The target was a PAS domain-containing protein.

Target sequence: MTRLKQAAEQVEEARRIADAIIDTVREPLLVLDRNLRVVRPNRSFCRTFQVLPTNIEGQPLYELGHGQWNIPKLKELLEQVLPQNQNFEDFEVEHDFPQIGHRRMLLNARRVLHDAGGEPAMILLAIEDVTDHPSPSGPAGSGAA

Starting binder sequence: SDDDEEEIRRIEKLIQEFEDYMRQNADAGGDEEDDELEYEYDLLYFLIEILRRLRRRLRRRRRRRRR

All structures and binding outcomes described here were computed, and none was measured.

The first mutant carried F46E, in the binder's second helix, and ranked higher than the starting design. Phe46 had rested against the target's strand residues Arg110 and Leu124. Glu46 stayed against Arg110, formed a salt bridge with it and also reached Val112, while binder Ile50 took over the contact with Leu124. A polar partner probably suited the exposed arginine better than an aromatic ring did. This mutant became the best design so far.

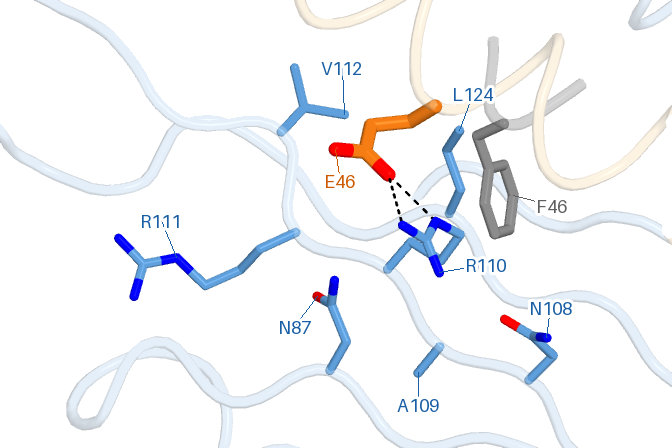
F46E near target Arg110, Val112 and Leu124, with the old side chain in gray, the new one in orange and target residues in blue. Only one of the repeated predictions is pictured each time, with dashes for its possible hydrogen bonds; the text goes by what most predictions agree on, which may be fewer bonds.

With R57K, farther along the same helix, the binder was predicted to bind worse. Arg57 had formed salt bridges with the target's Glu27 and Glu128 and lain against the latter. Lysine kept the bridge to Glu128 but lost the close packing, and traded Glu27 for Asp90. Since the charge was unchanged, arginine's longer reach and broad guanidinium group probably mattered. Arg57 stayed.

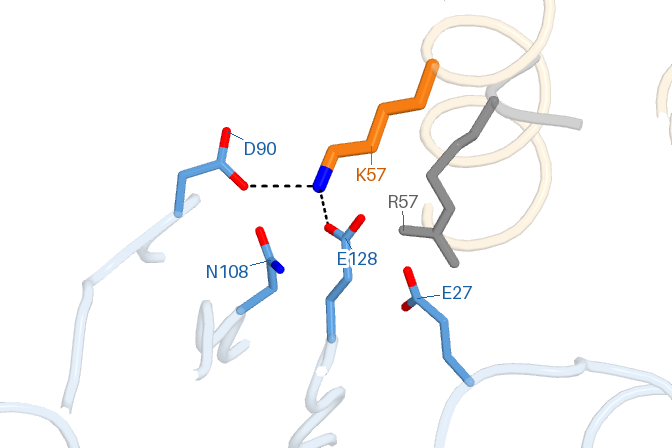
R57K with target Glu27, Asp90 and Glu128.

The A28L mutant was inferior by the score and was dropped. Position 28 lay in the loop between the binder's helices, where neither alanine nor leucine made steady contact with the target. Some contacts appeared elsewhere, but they did not explain the decline.

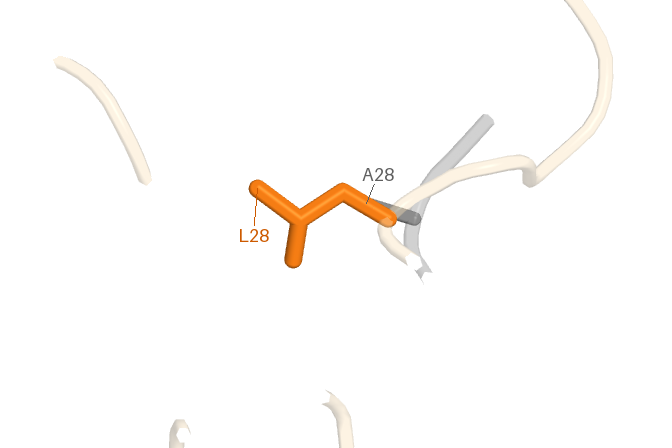
A28L, with no target residue close enough to be drawn.

L37H, early in the second helix, left the ranking about the same. Leu37 had sat against the target's helical Gln10 and Val11, whereas histidine only grazed His114 and Asp115. Binder Glu36 also lost its hold on target Val11 and Arg15, while binder Glu40 picked up Val11. That rearrangement may have offset the losses, but with no gain Leu37 was retained.

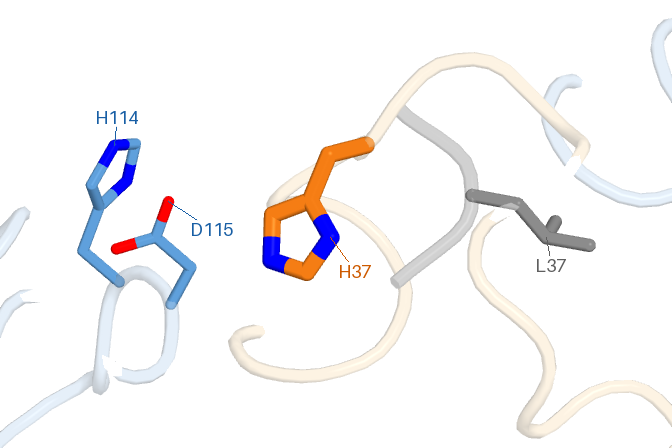
L37H near target His114 and Asp115, with the old binder laid onto the new pose.

The mutant with N25D, in the binder's first helix, ranked lower than the best design so far. Asn25 had both hydrogen-bonded to target Gln10 and nestled against it. Aspartate kept only the hydrogen bond, and binder Glu17 lost touch with target Ile17. A neutral amide may fit better here, since glutamine offers no positive charge to reward a carboxylate. The change was discarded.

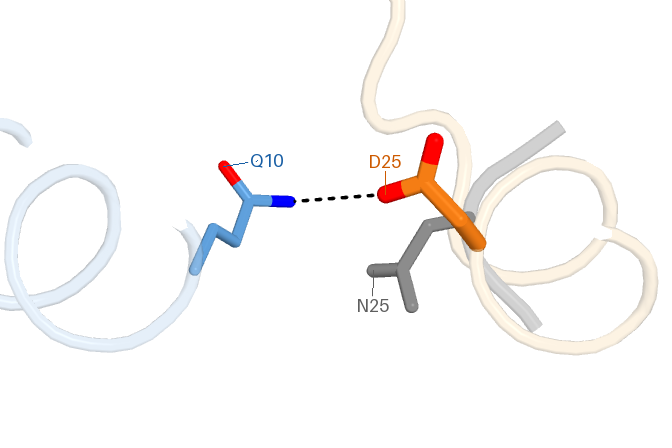
N25D beside target Gln10.

Predicted binding was essentially unchanged by R53H. In the best design so far, Arg53 of the second helix only brushed the target's Asp90 and Asn108, and histidine made similarly faint contact with these and Glu89. Exchanging one loose contact for another apparently cost little, and the arginine remained.

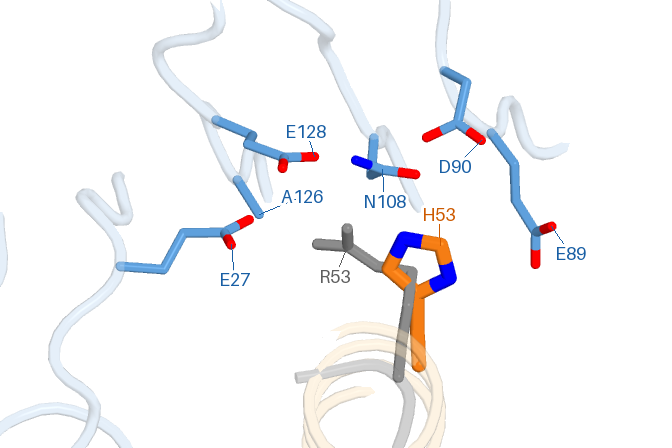
R53H with target Glu89, Asp90 and Asn108.

R57Y produced a mutant that ranked far lower. The salt bridges from binder Arg57 to target Glu27 and Glu128 disappeared, and tyrosine instead lay against target His133 and hydrogen-bonded to it. A neutral ring with a new partner seemed a poor substitute for a positive charge between acidic side chains, and the change was rejected.

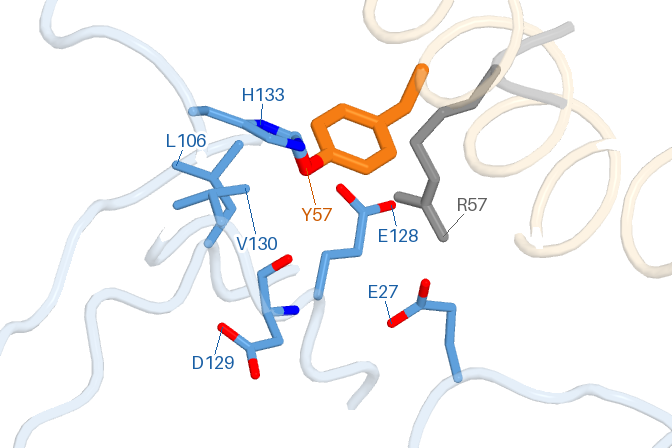
R57Y with target Glu27, Glu128 and His133.

The R57M mutant was predicted to bind much worse and was set aside. Methionine is long and flexible like arginine but uncharged, so it formed no salt bridges and made only glancing contact with target Glu128. Taken together, the changes at binder position 57 suggested that positive charge mattered most, since lysine cost less than either neutral residue, and that arginine's shape added something further.

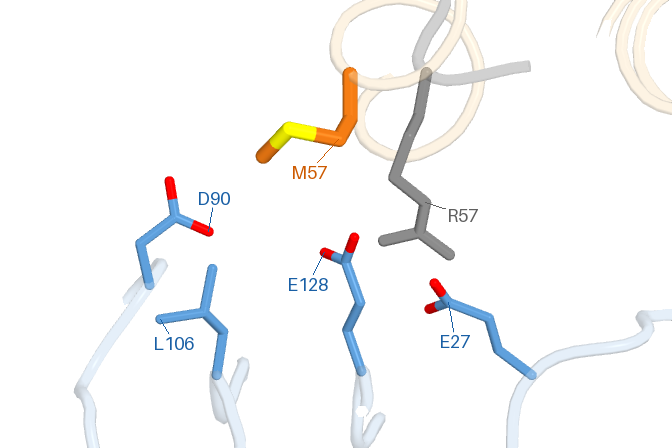
R57M with target Glu27, Asp90 and Glu128.

By the score, L44V was inferior to the best design so far. Leu44, in the middle of the second helix, had covered Ala14, Ile17 and Ala18 on the target's helix. The shorter valine no longer reached Ala14, and the binder's first helix lost contacts with target Ile17, Ala20 and Arg26. Small alanines leave room that a partner must fill, and valine, which also favors helices less, probably filled it less well. Leu44 was kept.

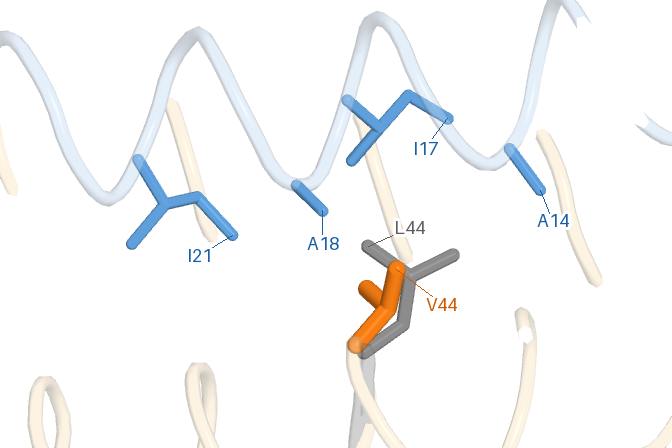
L44V against target Ala14, Ile17 and Ala18.

E46N made no clear difference to the ranking. The salt bridge from binder Glu46 to target Arg110 gave way to hydrogen bonds from asparagine to Arg110 and the backbone of Arg111. Contact with target Val112 passed to binder Asp42, which also hydrogen-bonded to the backbone of target Leu113. The earlier gain over phenylalanine therefore seemed to reflect polar pairing, without strictly requiring a negative charge. Glu46 was carried forward.

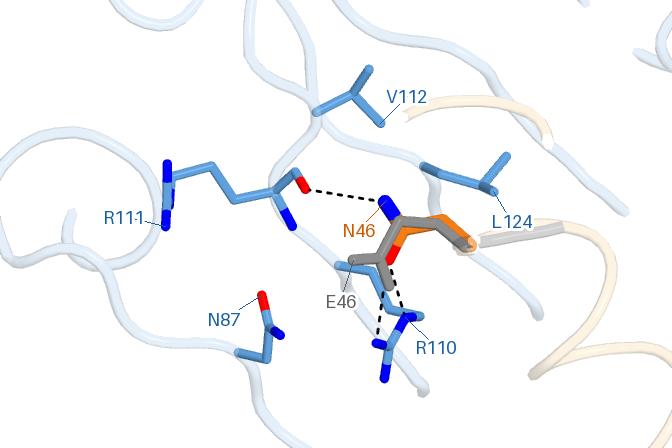
E46N with target Arg110, Arg111 and Val112.

A mutant bearing Y41F ranked about level with the best design so far. Neither ring at this second-helix position made steady contact with the target, so removing the hydroxyl probably took nothing from the interface. Binder Ile48 gained a contact with target Ile21, to no evident benefit, and Tyr41 stayed.

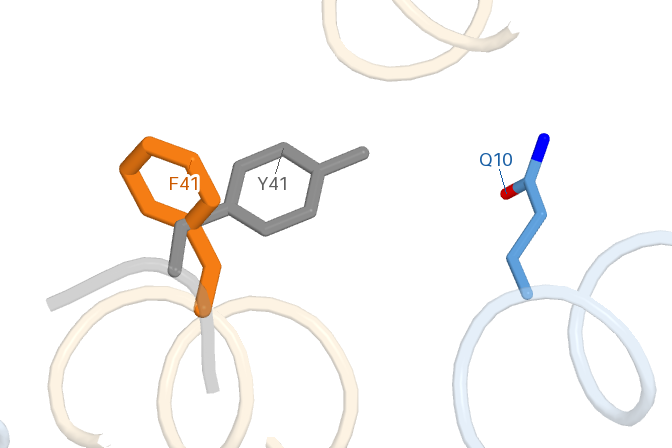
Y41F near target Gln10.

E49S was neither superior nor inferior by the score. Binder Glu49 had leaned on target Arg110 without a salt bridge, and the short serine lost that contact. With binder Glu46 already pairing with the arginine, this additional touch appeared dispensable. The change was not adopted.

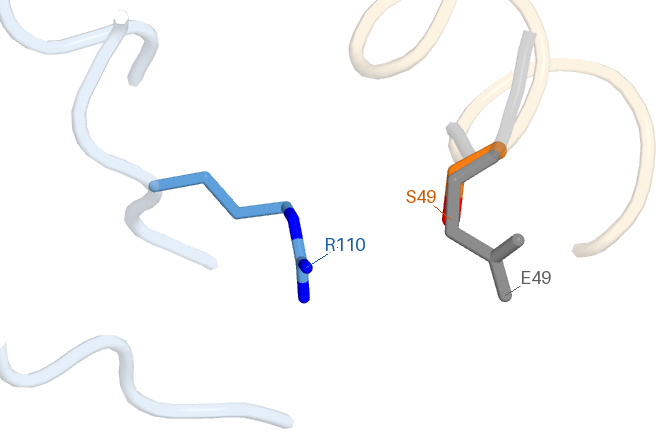
E49S beside target Arg110.

After E36N, the binder was predicted to bind about as well as before. Glu36, early in the second helix, had touched target Val11 and formed a salt bridge with Arg15, and asparagine kept only the Val11 contact. The bridge may have been redundant, because binder Glu40 also paired with Arg15. Glu36 remained in place.

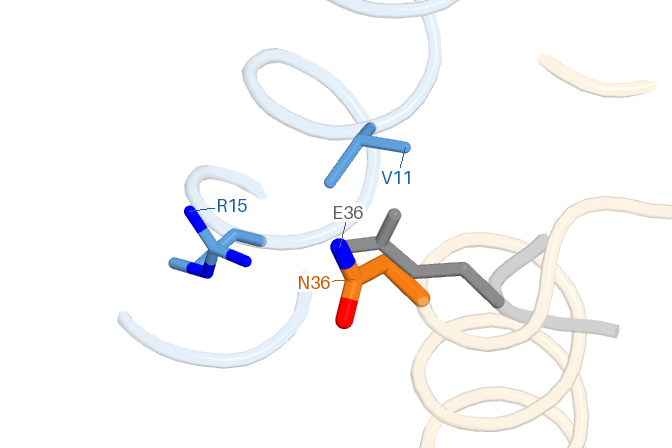
E36N with target Val11 and Arg15.

The R10E mutant, changed in the first helix, ranked higher. Binder Arg10 had lain against target Thr24, close to the like charge of Arg26 in the target's loop. Glutamate preserved the Thr24 contact and formed a salt bridge with Arg26, and turning repulsion into attraction probably accounted for the gain. Binder Leu54 also settled against target Val25 and Glu27, although binder Glu7 lost its hydrogen bond to the Arg26 backbone. This mutant, carrying both F46E and R10E, became the best design so far.

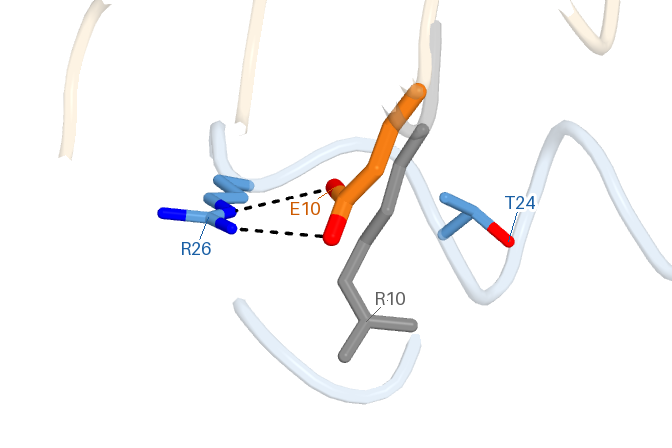
R10E with target Thr24 and Arg26.

L44H sent the ranking far lower. Like Leu44, histidine touched target Ala14, Ile17 and Ala18, and it even added hydrogen bonds to the alanines' backbone. However, the binder's first helix lost contacts with target Ile17, Ala20 and Thr24. A rigid, polar ring probably sat badly on this nonpolar surface. Valine had also loosened the first helix's contacts, which suggested that leucine helped both helices sit against the target. The change was not kept.

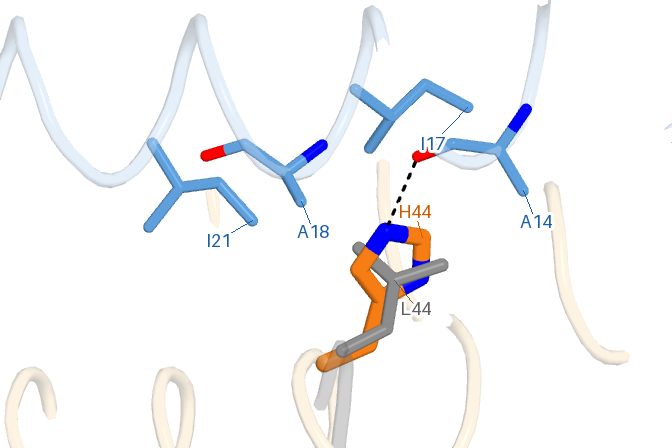
L44H against target Ala14, Ile17 and Ala18.

With D42N, in the second helix, the ranking hardly moved. Asp42 had only skimmed the target's Val112, Leu113 and His114, while asparagine made a hydrogen bond to the Leu113 backbone. At the edge of the interface, such a bond may do little more than replace one with water. Asp42 was retained.

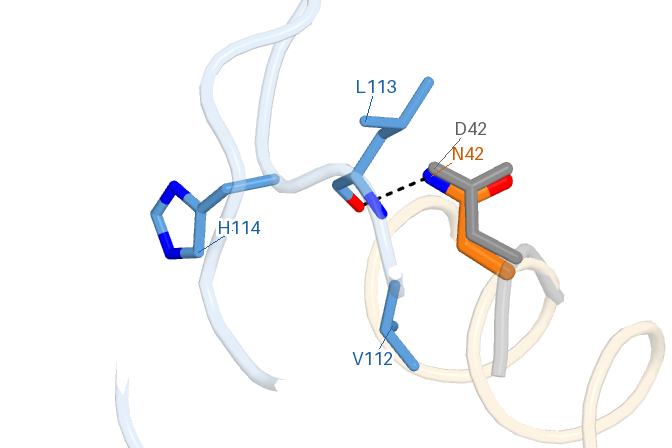
D42N with target Val112, Leu113 and His114.

The best design overall carried F46E and R10E. It was predicted to bind better than the starting design, and its modelled interface was a confident one.

Final binder sequence: SDDDEEEIREIEKLIQEFEDYMRQNADAGGDEEDDELEYEYDLLYELIEILRRLRRRLRRRRRRRRR

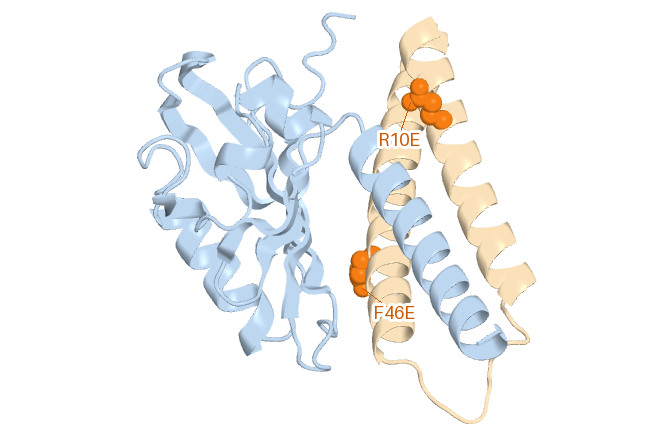
The whole final complex, with the target in pale blue, the binder in pale orange and the side chains that differ from the start as orange spheres.

For this target, the predictions favored a nonpolar center flanked by well-matched polar and charged residues. In the center, binder Leu44 covered target Ala14, Ile17 and Ala18, and was preferred to both a shorter side chain and a polar ring. Binder Leu14, Tyr21, Leu43, Leu47, Ile50 and Leu51 extended this cover over target residues including Ile21, Ile22 and Leu124, though none of those positions was varied.

Around that center, the predictions favored glutamate at binder position 10 opposite target Arg26, and glutamate or asparagine at position 46 opposite target Arg110. They also favored arginine at position 57 between target Glu27 and Glu128, and neutral asparagine over aspartate at position 25 beside target Gln10. Binder positions 36, 37, 41, 42, 49 and 53 tolerated the changes tried without benefit. The choices to avoid were a positive charge at binder position 10, phenylalanine at 46, leucine at loop position 28 and, above all, histidine at 44 or an uncharged side chain at 57.